# Reading a nanobody interface on an Asgard exosome protein

A tyrosine on a strand of this exosome protein from the Asgard group offers a binder both an aromatic ring to lie against and a partner for hydrogen bonding. The binder here is a nanobody. All structures and changes in binding described below come from computation, not measurement.

Target sequence, possibly a single domain: MPFIRKIEARAYAYTTEVPERVQSALLQLFPEDVYEELELEVEETESHLGLTIVVFEVALENKKACSKTIDYLLSRLSEGDRYYLRSTLERRIDERCRIYFRFDKQAAYLESIEVAQGPDLINFQLHLIEYPRCEQEDAVAFLTERIDALEAAEDVD

Starting nanobody: QVQLQESGGGLVQPGGSLRLSCAASGLGDGLNVMSWYRQAPGKERELVATTLNIGGITQYADSVKGRFTISRDNAKNTVSLQMNSLKPEDTAVYYCNLLDYVDFPEYEYWGQGTQVTVSS

Predicted starting complex, target first:
């Protein structure tokens, strides 16, 4: 059974954006009870003719907090977005058993978690690990089982 | 695999115009920056114009401001550089550049370059 070793998320603030709002959007992807575990880094890119991009990065390495975060995220997504993620899972998993999600940055700023529809997005990745190896099929099963369990619980209500 | 293909270079008289085009294939669907650089013989490569795929943001080097216009078609992932009122000093190899900020570390890609020569 794989587990989540680490979660990383990244968002970009363009020259015309308020950086604090982009940070707020990034934090929307995490439940408040894991905030003390988050490692936040902020970097400015080199200016090119006055064009500067601020990069926000968040990392979470606590195993329990990572598990809480994925369950929180899945519960916040619409059924349509869960179906979309499920149907595209194989394309989101790399050879290092990392699962890639993209969330709408502006929706997150407005406190809604939605799969991205365009380039103004938040990158979010799960780093899975499994002994002796993490195979793509195991990563697919990991996420699929969590989505199924969530939807089964919702149906009982 | 991102690939950049440039076109539109050539020989033109002073005061003339040229339009350069750069088509990108294999792009992700995140933030990217497309730019034109140029390099004249014996000089360092310099940034001429730049644009983001979001927000209509463009910037120009002072030496080309008012004469050059960068434009972008996001549906075709094509950037163009309209060069008007060309001067001999604009003679250079022009390169298309892409900074791709998709999921992983930012990646930089370069086109092969297209020669622009402004001469009587």
């Amino acid at each position: 059974m794989p587990f989540i070793r680490k979660i990383e998320a990244r968002a970009y603030a363009y020259t015309t954006e308020v950086p604090e709002r982009v940070q707020s959007a990034l934090l929307q992807l995490f439940p408040e009870d894991v905030y003390e575990e988050l490692e936040l880094e902020v970097e400015e890119t080199e200016s090119h003719l006055g064009l500067t991009i601020v990069v926000f990065e968040v990392a979470l390495e606590n195993k329990k907090a990572c598990s809480k975060t994925i369950d929180y995220l899945l519960s916040r997504l619409s059924e349509g977005d869960r179906y979309y993620l499920r149907s595209t899972l194989e394309r989101r998993i790399d050879e290092r058993c990392r699962i890639y999600f993209r969330f709408d940055k502006q929706a997150a700023y407005l406190e809604s978690i939605e799969v991205a529809q365009g380039p103004d997005l938040i990158n979010f990745q799960l780093h899975l690990i499994e002994y002796p190896r993490c195979e793509q099929e195991d990563a697919v099963a990991f996420l699929t089982e969590r989505i199924d369990a969530l939807e089964a619980a919702e149906d009982v209500d | 695999q991102v690939q950049l293909q440039e076109s539109g270079g050539g020989l033109v008289q002073p005061g003339g115009s040229l339009r350069l085009s750069c088509a990108a294939s294999g792009l992700g669907d995140g933030l990217n920056v497309m730019s034109w650089y140029r390099q004249a013989p014996g000089k360092e490569r310099e940034l001429v114009a730049t644009t983001l795929n979001i927000g209509g943001i463009t910037q120009y080097a002072d030496s080309v401001k008012g004469r050059f216009t960068i434009s972008r078609d996001n549906a075709k992932n094509t950037v163009s550089l309209q060069m008007n009122s060309l001067k001999p000093e604009d003679t250079a190899v022009y390169y298309c550049n892409l900074l791709d900020y998709v999921d992983f570390p930012e990646y930089e890609y370069w086109g092969q370059g297209t020669q622009v020569t402004v001469s009587s």

Numbering runs sequentially along each chain, not by an antibody scheme. Substitutions are always in the binder. Each mutant is made from and compared with the working design, the best so far, which stays in place unless a mutant improves on it.

## CDR2 and CDR3 against the target's loops and strands

Binder T50, in CDR2, rests against target L51. What follows from T to S at position 50?

Result: The modelled interface deteriorates sharply, and no reliable pose emerges. Serine keeps the hydroxyl but lacks threonine's methyl group, which probably helps cover the leucine.

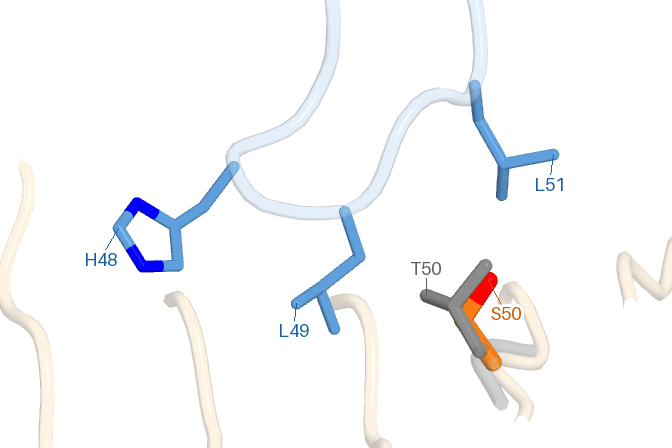
T to S at position 50, with the old side chain in gray, the new one in orange, and target H48, L49 and L51 in blue. Each close-up shows one of several predicted models, with close polar atoms joined by dashes; the text goes by what most predictions agree on, which may be fewer bonds.

Binder F104, in CDR3, only grazes target R10. What does F to M at position 104 do?

Result: The modelled interface deteriorates, leaving the binder's placement uncertain. A flat ring may suit the arginine better than a flexible chain, though so faint a contact explains little.

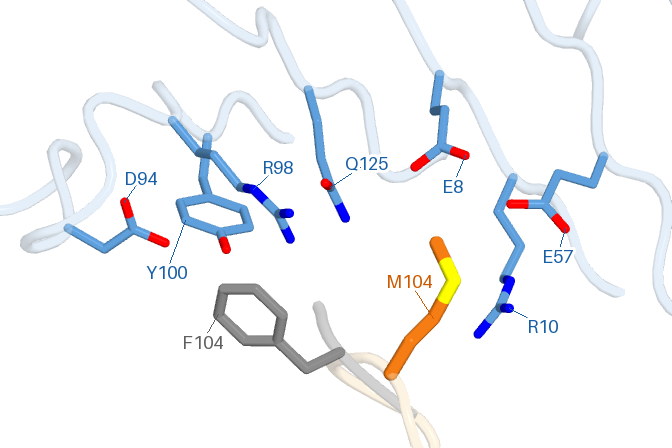
F to M at position 104, near target E8, R10, Y100 and Q125.

## CDR1 and CDR3 around Y12 and R10

In CDR1, binder D29 forms a salt bridge with target R102. Binder L31 and CDR3's Y101 both lie against target Y12 and I53, and Y101 has a backbone hydrogen bond with Y12. What happens with D to L at position 29, L to P at position 31 and Y to F at position 101?

Result: Together they worsen the modelled interface, and the new contacts cannot be trusted. Leucine cannot form the salt bridge, a plausible cost, but no substitution is isolated.

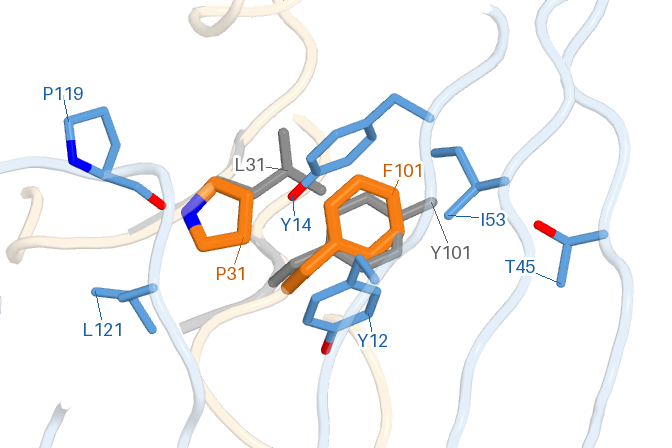
Y to F at position 101 and L to P at position 31, beside target Y12, Y14 and I53.

Binder Q59, in CDR2, touches target L49, while binder Y101 meets target Y12 and I53 and binder F104 brushes target R10. How does a mutant fare with Q to V at position 59, Y to V at position 101 and F to T at position 104?

Result: The modelled interface deteriorates greatly, with no dependable pose. These short, branched side chains may fail to reach the surfaces their predecessors touched.

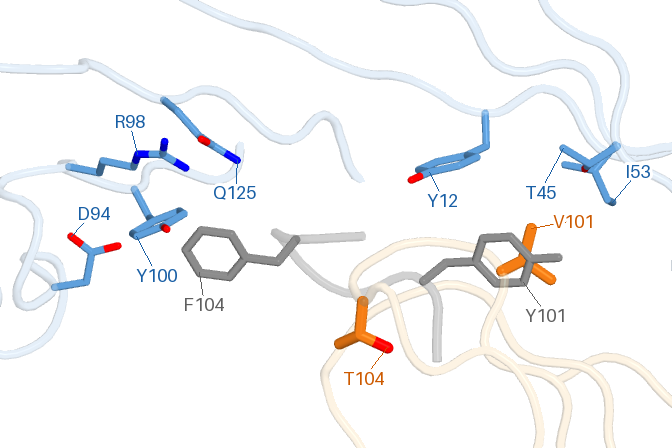
Y to V at position 101 and F to T at position 104, with target Y12, I53 and Y100.

Binder I54, in CDR2, nestles against target Y14, P119 and D120. In CDR3, binder D103 skims target R10, Y100 and Q125, and binder P105 has no lasting contact. What comes of I to K at position 54, D to Y at position 103 and P to K at position 105?

Result: The modelled interface is much poorer, and its geometry is unresolved. The shift toward positive charge may be unwelcome near the target's arginines, and losing the isoleucine's packing could also matter.

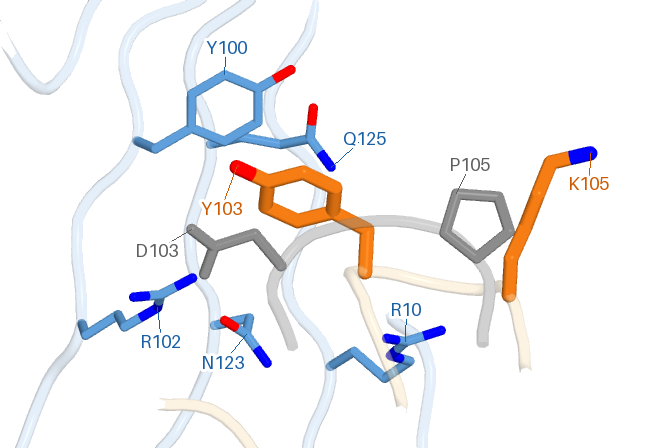
D to Y at position 103 and P to K at position 105, near target R10, Y100 and R102.

Given binder F104's light contact with target R10, what is the effect of F to L at position 104?

Result: The modelled interface deteriorates, without a convincing pose. Leucine and methionine both fall short, suggesting that the ring's shape or aromatic character matters beyond hydrophobicity.

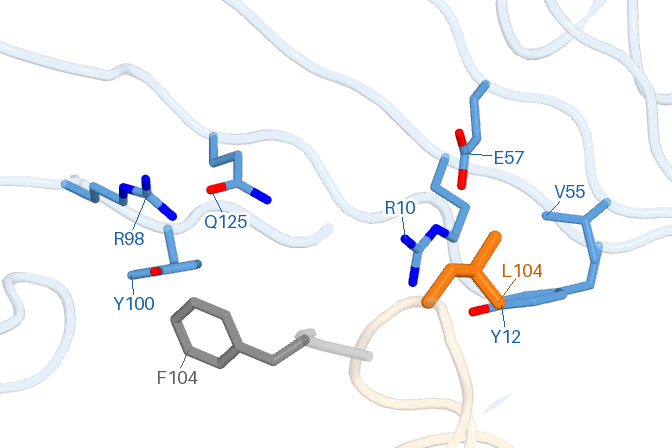
F to L at position 104, laid onto the working design's pose near target R10, V55 and Y100.

Binder L31 and Y101 share target Y12 and I53, while binder L52, in CDR2, meets target Y14 and L51. What about L to F at position 31, L to M at position 52 and Y to I at position 101?

Result: The modelled interface worsens steeply, and no clear arrangement is found. All the new side chains are hydrophobic, so mismatched shape is a possible cause, though the blame cannot be divided.

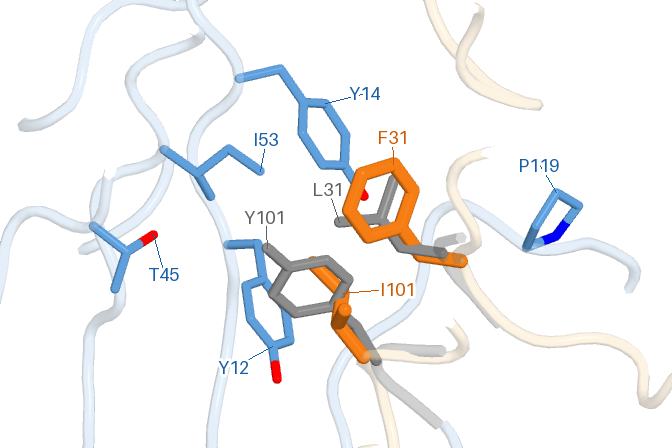
Y to I at position 101 and L to F at position 31, with target Y12, Y14 and I53.

## CDR2 beside the target's P119 and L49 loops

Binder N53, in CDR2, leans on target P119. How does N to D at position 53 play out?

Result: The modelled interface deteriorates severely, and the binder cannot be placed reliably. Aspartate has nearly asparagine's shape, so charge is the likely problem, perhaps through repulsion from target D120.

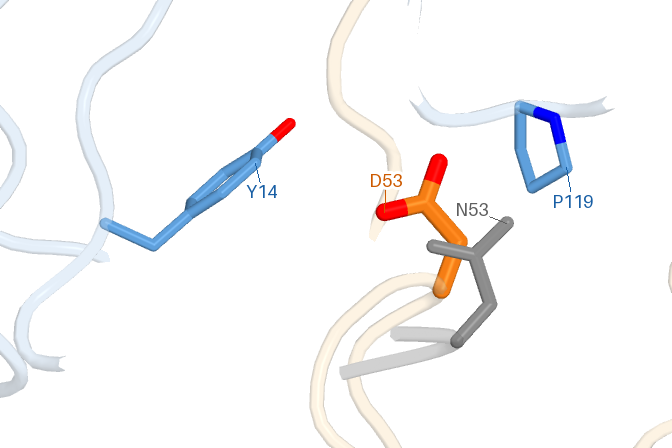
N to D at position 53, beside target Y14 and P119.

Binder Q59 lies against target L49. What does Q to Y at position 59 bring?

Result: A large deterioration of the modelled interface follows, with no trustworthy pose. The rigid ring may crowd a loop that flexible glutamine can accommodate.

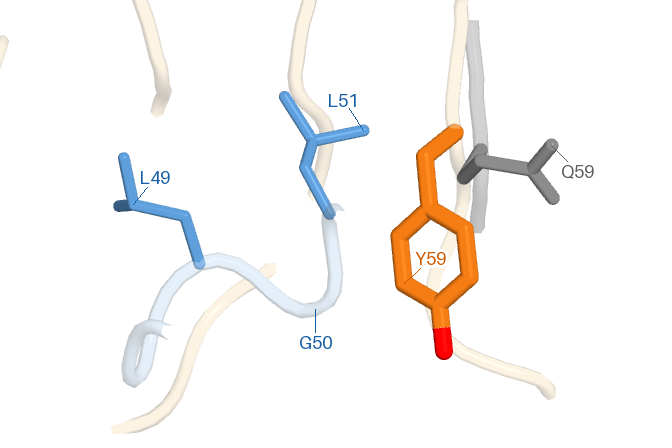
Q to Y at position 59, with target L49, G50 and L51.

Binder D29 pairs with target R102, binder N53 touches target P119, and binder Y101 engages target Y12 and I53. What follows D to S at position 29, N to H at position 53 and Y to R at position 101?

Result: The modelled interface becomes far worse, its contacts uncertain. Removing an acid and adding an arginine may suit this arginine-bearing surface poorly, but the histidine could contribute too.

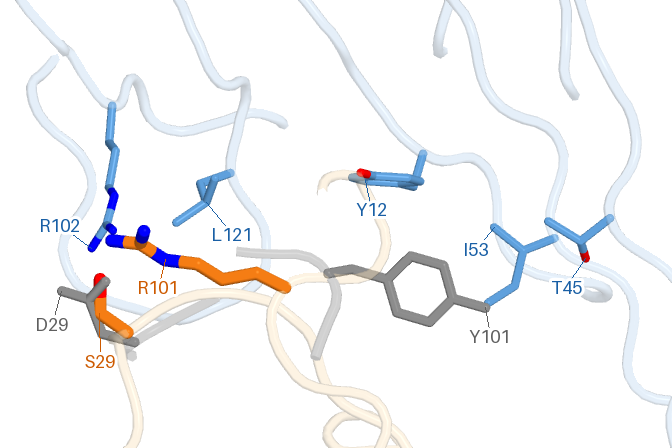
Y to R at position 101 and D to S at position 29, laid onto the working design's pose near target Y12, I53 and R102.

## CDR1 over the target's I53 and Y12

Binder V33, in CDR1, only just reaches target L51 and I53. What happens with V to I at position 33?

Result: The modelled interface improves greatly, and this mutant becomes the working design. I33 now packs against target I53, its extra carbon probably filling a hydrophobic gap. Elsewhere, binder T50 gains contact with target L49 and binder D103 gains a backbone hydrogen bond with target Y12, while binder L52 leaves target L51.

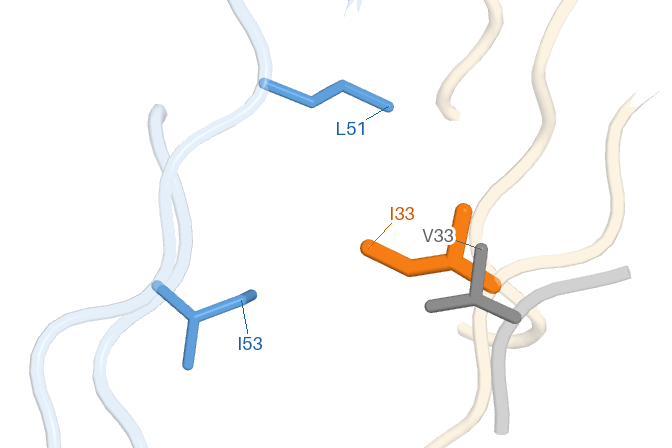
V to I at position 33, beside target L51 and I53.

In this working design, binder L31 meets target Y12 and I53, CDR3's L99 touches target H48, and binder F104 lies against target R10, E43 and V55. How do L to F at position 31, L to T at position 99 and F to L at position 104 fare?

Result: The modelled interface deteriorates sharply. F31 adds target Y14 and a backbone hydrogen bond with P119, but T99 loses H48 and L104 retains only R10. Binder D103 and E106 gain salt bridges, while binder D29 loses its own and binder I33 and I57 part from target I53 and Y14, respectively. The losses apparently outweigh the gains.

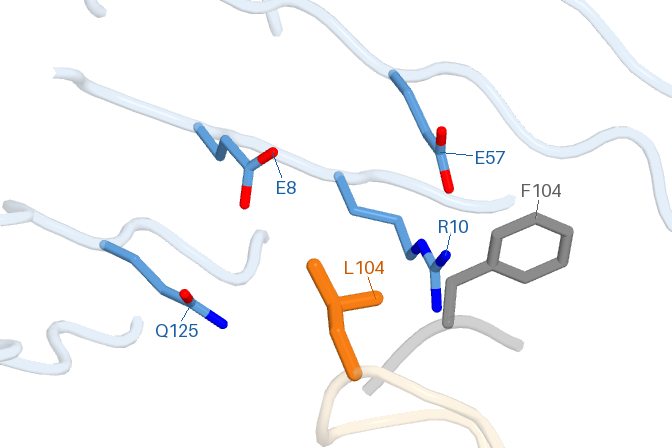
F to L at position 104, with the old binder laid onto the new pose near target E8, R10, E57 and Q125.

Binder L31 sits against target Y12 and I53. What does L to P at position 31 do alone?

Result: The modelled interface worsens greatly, and no credible pose remains. Proline shortens the side chain and restricts the backbone, which may misplace CDR1 in this particular sequence.

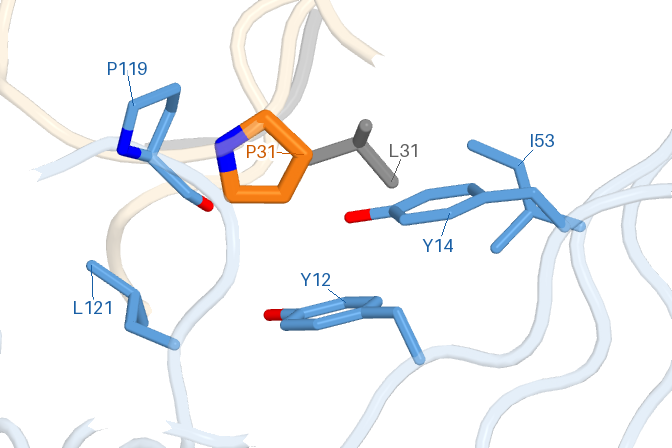
L to P at position 31, with target Y12, Y14 and I53.

## CDR3 near the target's T45 and H48

Binder L31 and Y101 contact target Y12 and I53, and CDR3's E106 grazes target T45. What comes of L to P at position 31, Y to L at position 101 and E to K at position 106?

Result: The modelled interface deteriorates heavily. P31 touches target Y12, Y14 and L121, L101 keeps its packing and hydrogen bond with Y12, and K106 still grazes T45. Neither P31 nor L101 reaches target I53. That loss may contribute, as may the separation of binder D29, I57 and L99 from target R102, Y14 and H48, respectively.

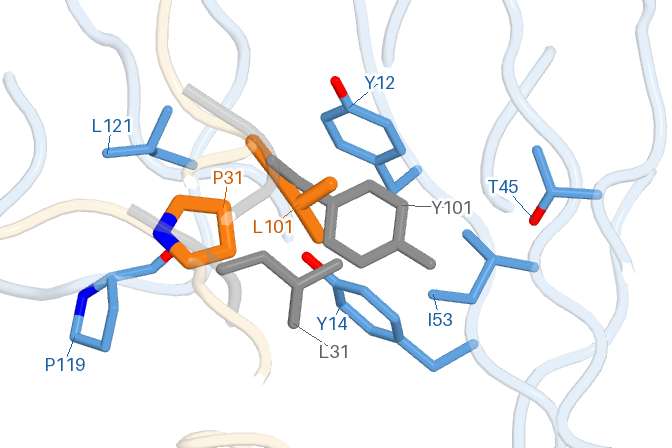
Y to L at position 101 and L to P at position 31, near target Y12, Y14, I53 and L121.

With binder E106 lightly touching target T45, what is the effect of E to K at position 106 alone?

Result: The modelled interface is far poorer. K106 finds no stable partner, binder D29 loses its salt bridge with target R102, and binder D103 loses its salt bridge with target R10 and its hydrogen bond with Y12. Reversing a peripheral charge probably unsettles pairing with the target's arginines.

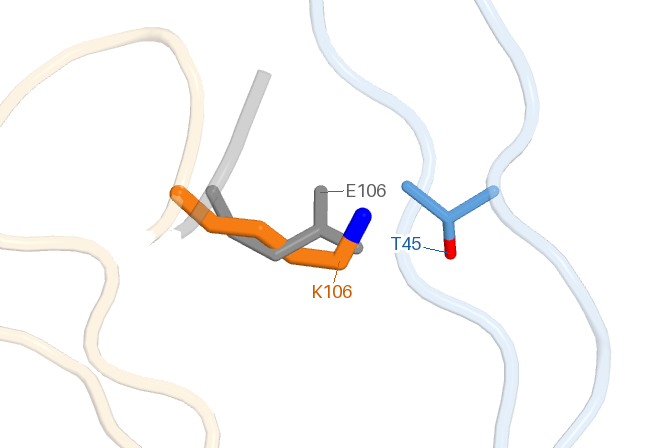
E to K at position 106, beside target T45.

Binder L31 meets target Y12 and I53, binder L99 rests on target H48, and binder P105 has no consistent partner. What happens with L to P at position 31, L to I at position 99 and P to D at position 105?

Result: The modelled interface improves, and all three substitutions enter the working design. P31 lies against target Y12 and Y14, while I99 and D105 merely brush target H48 and R10, respectively. Binder D103 trades its salt bridge with target R10 for one with R102, gaining packing on Y100 and a backbone hydrogen bond with N123. Binder I57 leaves target Y14, and binder Y101 loses its hydrogen bond with target Y12. Added negative charge and a freer CDR3 backbone may help. Since P31 alone is harmful, its effect seems to be altered or outweighed by its companions.

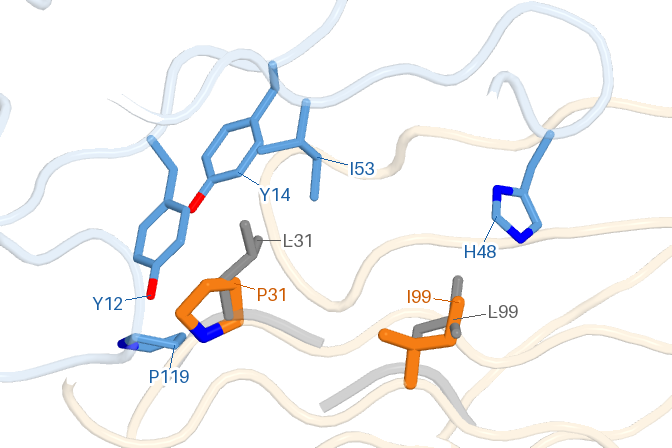
L to P at position 31 and L to I at position 99, with target Y12, Y14 and H48.

## The whole interface

The best design combines V to I at position 33 with L to P at position 31, L to I at position 99 and P to D at position 105. Its modelled interface improves greatly on the start and is predicted with moderate confidence.

Final nanobody: QVQLQESGGGLVQPGGSLRLSCAASGLGDGPNIMSWYRQAPGKERELVATTLNIGGITQYADSVKGRFTISRDNAKNTVSLQMNSLKPEDTAVYYCNLIDYVDFDEYEYWGQGTQVTVSS

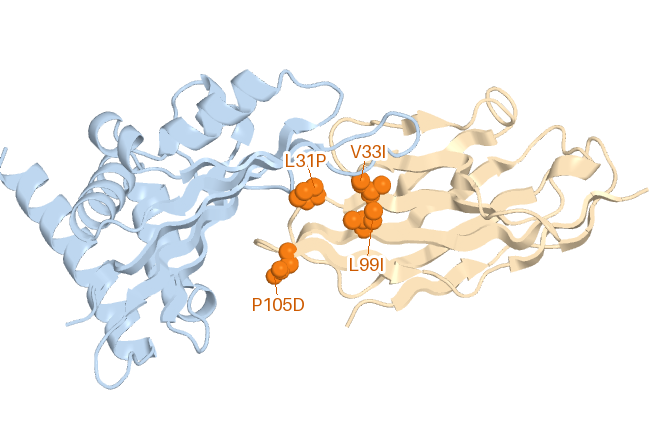
The final complex, with the target pale blue, the binder pale orange and side chains that differ from the start as orange spheres.

The predictions favor close hydrophobic cover of target L49, L51 and I53. Binder I33 is the clearest individual gain, alongside the retained T50 and Q59. Binder P31, L52, I54 and Y101 cover the patch formed by target Y12 and Y14, though the last three are tested only in combinations. Neutral N53 suits the target's P119 loop.

Near target R10 and R102, the predictions favor an aromatic F104 within an acidic CDR3, where D103 makes the salt bridge and D105 and E106 add negative charge. They argue against lysine at 106, aspartate at 53, serine at 50, tyrosine at 59, losing the ring at 104, and introducing proline at 31 on its own.